# Nanobody variants against ribosome-recycling factor

Target, ribosome-recycling factor from Katanobacteria: MQVNDLSQKLALSLEYFISELTKIRTGRASSILVENIEVAAYGSKMKIKELGSISVPEPQVILISPWDKSLLSEIDKALRESTLGVNPITGSDTVKVVIPSLTEERRKEMVKVVSTKLEECRNSVRNIRQDAMKEIDKAFADKEIGEDEKFSSKDKVEEVVKDFSHRADETAEKKKDDILRV

Starting nanobody, numbered sequentially rather than by an antibody scheme: DVQLVESGGGLVQPGGSLRLSCAASGFIIFLYAMGWFRQAPGKEREFIGAIPPASNKTYYAVSEKGRFTISRDNSKNTLYLQMNSLRPEDTAVYYCAAARPLAEDLSLPESYEYWGQGTLVTVSS

Predicted structure:
């Protein structure tokens, strides 16, 4: 197993895990909830972050200030049609989005979902690690590498898996903290 | 120990090019969102661009207008910044950085947990 190939497979697992966590709403405002929503602008589709500034002036409020005020209605429309389940308030210069709070019971449910997604990620990592170890053992058995190279390659696999596991754990903990913070 | 070490800075004439390197140790850069920043004397750190984890898709500050390119060599655990058509206004200390988990806005320095010490780029006419 080439180290680059192992790192790519693990990084794809991390990317997938992160994408699944971002779908889990914390009940607080964040620019990431809206920044990639596509808006019909200038005969094309453009992301909100390309059309104006996004701020979070209060814990439950997202404020979008487009560079071009003529886009206010299209931004409002895109937000209403999104999966956020929000009713934006469009002013003269801005679009305001209020994020509903979550109950403590719902927050605990979401924490369990994070733990489930982390376990799915760990299972993927385990399979990737096992495949890498099998490839090293095969290369040794086929006399393509010596005993010293076998041990050094296995040590490298363990180091990379350890680094990945640490990053996944940190990411899960950050998300759980975000969910539980009122 | 986590370490980021920038290199490749120096004196260059206007219109010239430089390639900056950021060697990482103690972690795998492919697992992190990575960013480039610069800081001119007396100014705040300015975002140049970023590359997400497990991706070759890069994002740049609007002000760069296609002069700079971020890339990553996973085999060397090294991040690069290719700078073309350099101007005196590009004179600054250049920093690479690794983002926190689930960072919300990669253009903000607060989104980054590891930083290099920087490399000086001077563009002099």
């Amino acid at each position: 197993m080439q180290v680059n190939d192992l790192s790519q497979k693990l990084a794809l697992s991390l990317e997938y895990f992160i994408s699944e966590l971002t779908k889990i709403r914390t009940g607080r405002a964040s620019s990431i909830l809206v920044e990639n929503i596509e808006v019909a602008a200038y005969g094309s589709k453009m992301k909100i972050k390309e059309l104006g500034s996004i701020s979070v002036p209060e814990p439950q409020v997202i404020l979008i200030s487009p560079w071009d005020k003529s886009l206010l209605s299209e931004i409002d429309k895109a937000l209403r049609e999104s999966t956020l389940g929000v009713n934006p308030i469009t002013g003269s210069d801005t679009v305001k989005v209020v994020i509903p709070s979550l109950t403590e019971e719902r927050r605990k449910e979401m924490v369990k979902v994070v733990s489930t997604k982390l376990e799915e990620c760990r299972n993927s990592v385990r399979n990737i690690r096992q495949d890498a170890m099998k490839e090293i053992d095969k290369a040794f058995a086929d006399k393509e590498i010596g005993e010293d190279e076998k041990f050094s390659s296995k040590d490298k696999v363990e180091e990379v898996v350890k680094d990945f596991s640490h990053r996944a754990d940190e990411t899960a903990e950050k998300k759980k903290d975000d969910i539980l913070r009122v | 120990d986590v370490q980021l070490v920038e290199s490749g800075g120096g004196l260059v004439q206007p219109g010239g090019s430089l390639r900056l390197s950021c060697a990482a140790s103690g972690f795998i850069i492919f697992l992190y969102a990575m960013g480039w920043f610069r800081q001119a004397p007396g100014k705040e750190r300015e975002f140049i661009g970023a590359i997400p984890p497990a991706s070759n898709k890069t994002y740049y500050a609007v002000s760069e207008k296609g002069r700079f390119t971020i890339s990553r060599d996973n085999s060397k655990n090294t991040l690069y910044l290719q700078m073309n058509s350099l101007r005196p206004e590009d004179t600054a200390v250049y920093y690479c950085a690794a983002a926190r988990p689930l960072a919300e806005d990669l253009s903000l320095p607060e989104s980054y947990e590891y930083w290099g010490q920087g490399t000086l780029v001077t563009v002099s006419s």

All structures and binding changes here are predicted by a computational model, not measured.

## CDR3 near target R167

What does P101A do to the binder, whose CDR3 proline rests on target R167, E170 and T171?

Prediction: The variant ranks far worse, so the starting sequence remains the working design. The model cannot place it reliably, which leaves its contacts unknown. Alanine probably gives up both the ring's packing surface and its restraint on the loop.

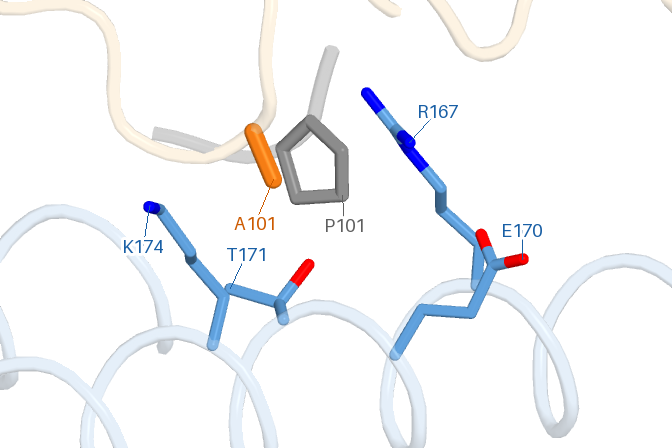
P101A near target R167, E170 and T171, with the old side chain gray, the new one orange and target residues blue. The close-ups each come from a single predicted structure, whose polar contacts are dashed; the text counts only contacts that most of the models share.

What if P101L replaces the same proline while E113A removes the binder's salt bridge to target R167?

Prediction: Binding is expected to diminish sharply, and both mutations are dropped. No dependable structure emerges. Leucine may fit the proline's site poorly, and losing the charge pair may also hurt, but the effects cannot be separated.

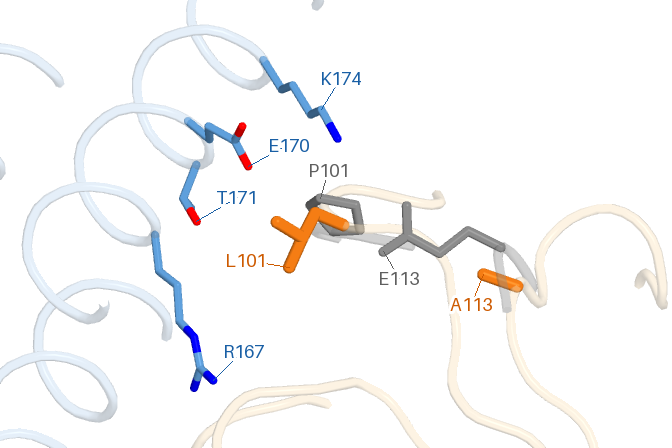
P101L and E113A beside target R167, E170, T171 and K174.

## CDR1 and CDR3 along the target helices

In CDR1, I28 touches target V160 and D163, and L31 touches target A11, L14 and F164. How do I28L and L31P fare together?

Prediction: The pair ranks better and becomes the working design. Binder L28 adds target E159 to its contacts and makes a backbone hydrogen bond to D163. Binder P31 trades leucine's contacts for packing and a backbone hydrogen bond with target R167. Between them, F30 shifts from target Q8 and A11 toward L10, V160 and F164. Leucine's different branching may seat the loop better, though this variant alone cannot assign credit.

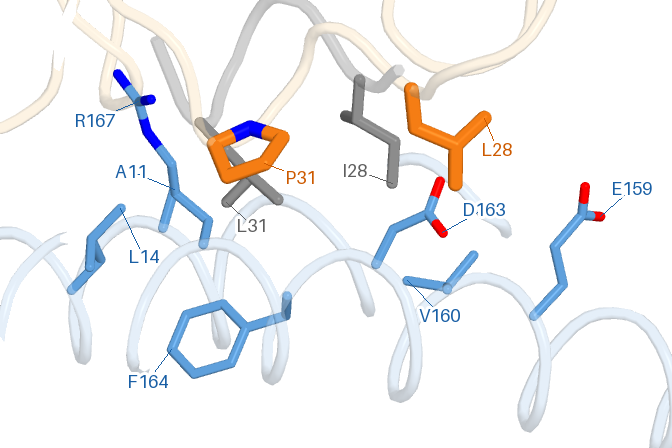
I28L and L31P among target A11, L14, E159, V160, D163, F164 and R167.

In CDR3, the A99 backbone hydrogen-bonds to target R167, while L102 lies against target I18, T171, K174 and K175. What follows from A99D with L102Y?

Prediction: These mutations are predicted to destabilize the complex severely and are set aside. The binder's position is uncertain. Aspartate could in principle attract arginine, but its charge may be costly to bury, or tyrosine may be too bulky for the leucine's site.

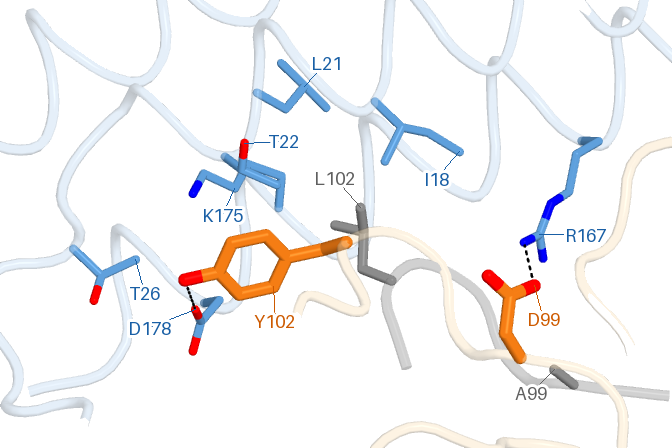
A99D and L102Y with target I18, L21, T22, R167 and K175.

How does P101E fare, where the binder's proline now meets target R167, E170, T171 and K174?

Prediction: It ranks far below the working design, with no trustworthy docking, so proline stays. Glutamate might be repelled by target E170 despite the positive residues nearby. Since alanine also does badly, loss of the ring is the simpler inference.

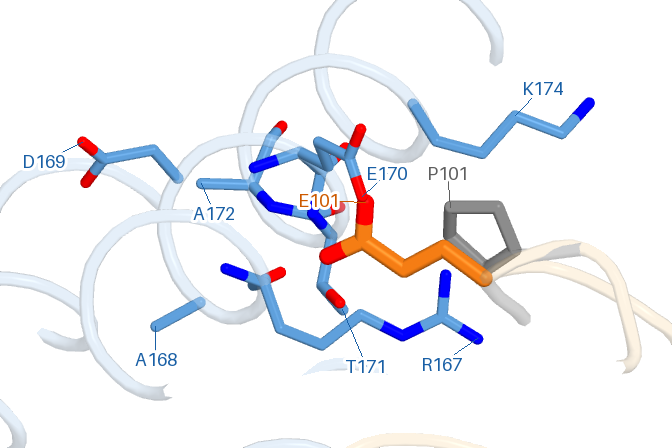
P101E laid onto the earlier design's pose, near target R167, E170, T171 and K174.

Binder F30 sits against target S7, L10, V160 and F164. What is the effect of F30Q?

Prediction: Modelled binding diminishes steeply, and phenylalanine is retained. The new contacts are unresolved, but a flexible, polar amide is probably a poor substitute for an aromatic ring on this largely hydrophobic patch.

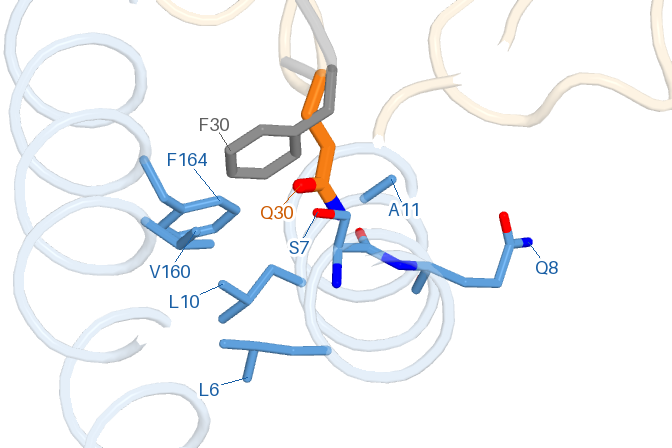
F30Q overlaid on the earlier pose, with target S7, L10, V160 and F164.

What about L28P with F30P, changing that same phenylalanine and the binder leucine that contacts target E159, V160 and D163?

Prediction: The variant ranks much worse and is discarded. The model settles on no clear arrangement. Two prolines remove hydrophobic bulk and backbone NH groups, and they may also bend CDR1 out of shape.

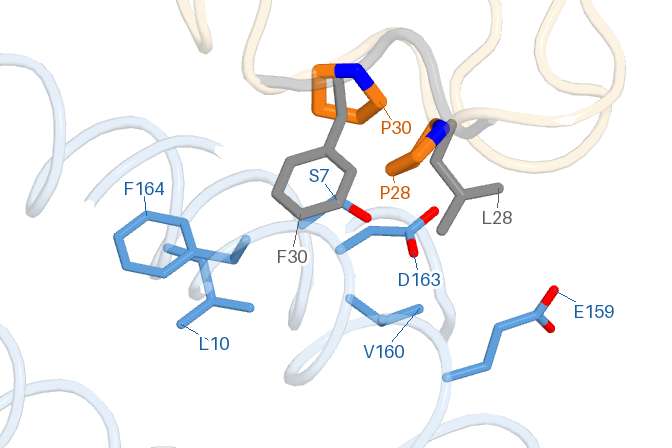
L28P and F30P superimposed on the earlier pose, near target S7, L10, V160, D163 and F164.

## CDR2 and CDR1 around target L14

P53 in CDR2 only grazes target A11. What does P53L change?

Prediction: The ranking is essentially unchanged, and the working design keeps proline. Leucine reaches target L14 and E15, while binder framework residue N74 loses contact with target S7. These changes may offset each other, since added contact need not bring a net benefit.

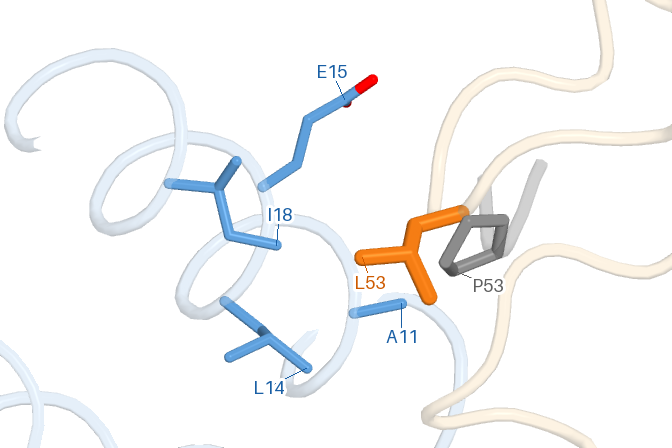
P53L beside target A11, L14, E15 and I18.

Binder P31 leans on target R167 and hydrogen-bonds to it through the backbone. How does P31L, a return to the starting residue, compare?

Prediction: It is predicted to boost binding and is carried forward. Leucine keeps both interactions with target R167 and adds L14, D163 and F164, probably filling the space more fully. Binder F30 regains target A11 but loses F164. The hydrogen bond from binder L28 to target D163 disappears, as does binder N74's contact with target S7.

The working design now differs from the start only by I28L, so that mutation is favorable by itself. Its earlier partner, L31P, appears to have been a cost.

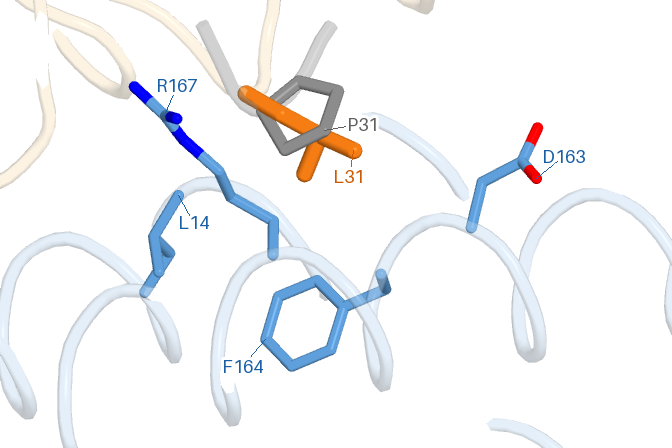
P31L with target L14, D163, F164 and R167.

## Across the binding loops

Binder F30 now touches target S7, L10, A11 and V160, and binder P101 still meets target R167, E170, T171 and K174. What happens with F30I and P101E?

Prediction: The combination ranks far worse, cannot be positioned with confidence and is not kept. P101E was already very damaging alone, so this says little about isoleucine at position 30.

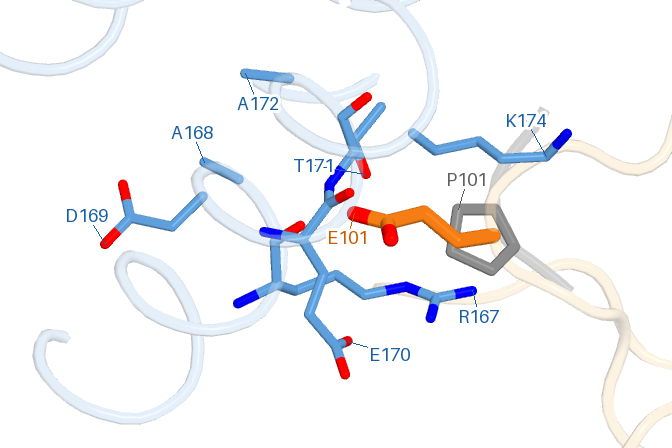
P101E placed on the earlier pose, beside target R167, E170, T171 and K174.

How do A54G and L102S fare, given that binder A54 contacts target A11 and E15, and binder L102 contacts target T171, K174 and K175?

Prediction: Strong destabilization of the complex is predicted, and the working design stands. The geometry is uncertain. Both mutations remove nonpolar surface, and serine probably cannot cover the lysines' hydrocarbon stems as leucine does, but either could be responsible.

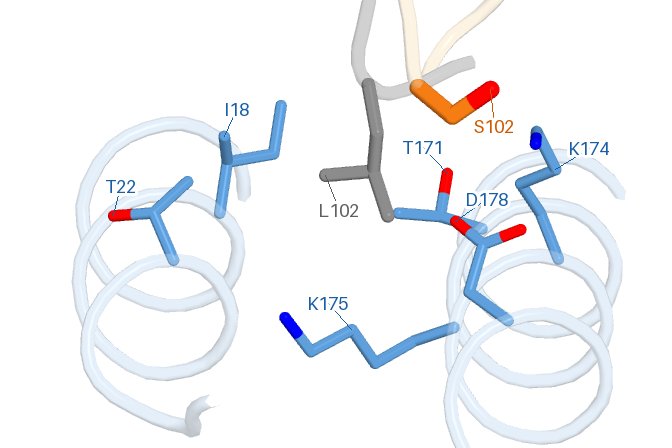
L102S overlaid on the earlier pose, near target I18, T171, K174 and K175.

Binder L28 rests on target V160 and D163. What comes of pairing L28A with P101S, at the proline beside target R167 and T171?

Prediction: Computed binding diminishes greatly, so neither mutation is adopted. No reliable complex is available to inspect. The result fits a need for the proline ring, although shortening the leucine may contribute.

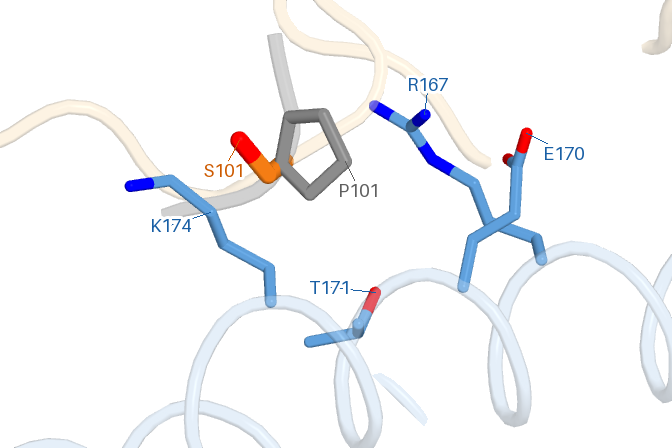
P101S set onto the earlier pose, with target R167, E170, T171 and K174.

What if A54Y replaces the binder alanine against target A11 and E15, while E113W replaces the glutamate paired with target R167?

Prediction: This variant ranks much worse and is left behind. Its contacts cannot be read with confidence. Tyrosine may crowd the helix, and tryptophan cannot form the salt bridge, so either could explain the loss.

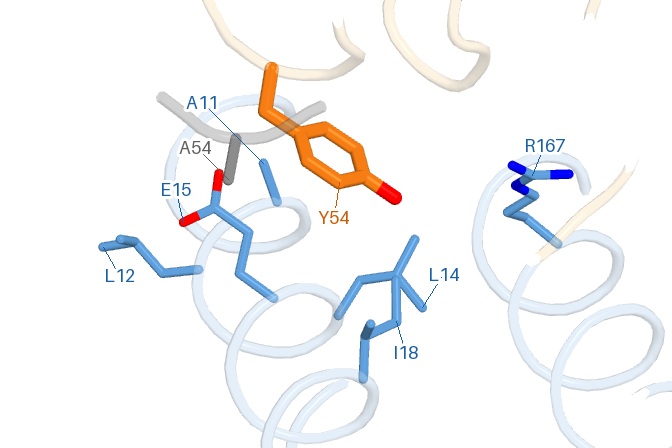
A54Y among target A11, L12, L14, E15 and I18.

In CDR2, P52 makes no consistent target contact, and S55 just brushes target E15. What do P52S and S55G do together?

Prediction: They are predicted to stabilize the complex, and both enter the working design. Binder S52 packs against target E15 and hydrogen-bonds to it, while G55 stays marginal. Binder P53 now meets target L14, and binder A54 gains contact with target L12 and a backbone hydrogen bond to Q8. Serine's hydroxyl suits a carboxylate, and glycine may let the turn settle closer, but neither mutation is tested alone.

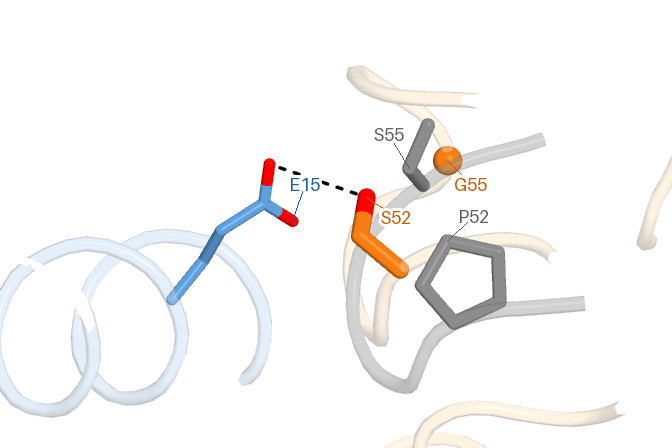
P52S and S55G beside target E15.

Binder L31 contacts target D163, F164 and R167, with a backbone hydrogen bond to the last, while binder E104 lies near the similarly charged target D178. How does L31G with E104W compare?

Prediction: It ranks far worse, without a credible placement, and the working design is unchanged. Glycine strips away the leucine's packing and may loosen CDR1. Tryptophan removes a possible repulsion but may be too large, so the cause remains open.

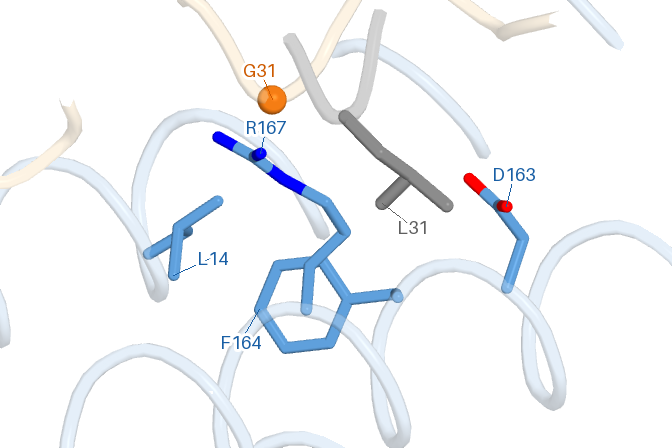
L31G with target L14, D163, F164 and R167.

## The whole interface

The best design carries I28L, P52S and S55G. It ranks far better than the start, and its interface is predicted with confidence.

Final sequence: DVQLVESGGGLVQPGGSLRLSCAASGFLIFLYAMGWFRQAPGKEREFIGAISPAGNKTYYAVSEKGRFTISRDNSKNTLYLQMNSLRPEDTAVYYCAAARPLAEDLSLPESYEYWGQGTLVTVSS

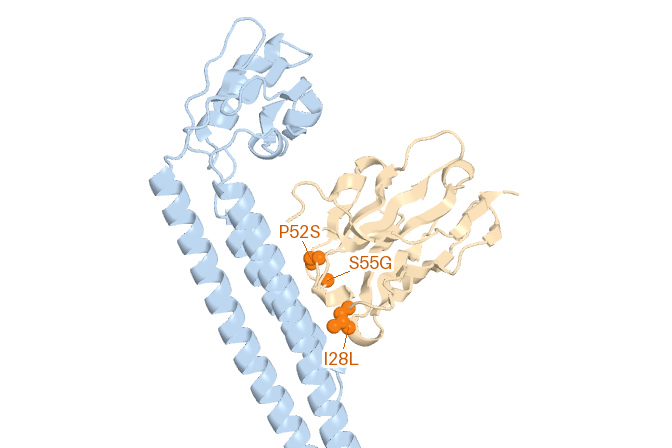
The final complex, with the target pale blue, the binder pale orange and side chains that differ from the start as orange spheres.

The predictions favor hydrophobic side chains in CDR1: leucine at 28 against target V160 and D163, phenylalanine at 30 against target L10 and V160, and leucine at 31 against target F164. In CDR2 they favor a compact turn, with S52 and G55 together and a hydrogen bond to target E15.

In CDR3, proline at 101 has the clearest support. It helps surround target R167, along with binder Y32, the backbones of L31 and A99, and the E113 salt bridge. Binder L102 covers target I18, L21 and the nearby lysines. Keeping small residues at 54 and 99, leucine at 102 and an acid at 113 also looks favorable, though that evidence comes from paired mutations.

The predictions argue against replacing binder P101 or making F30 polar and, less directly, against trimming the contacting leucines or putting large aromatic rings into close-fitting sites.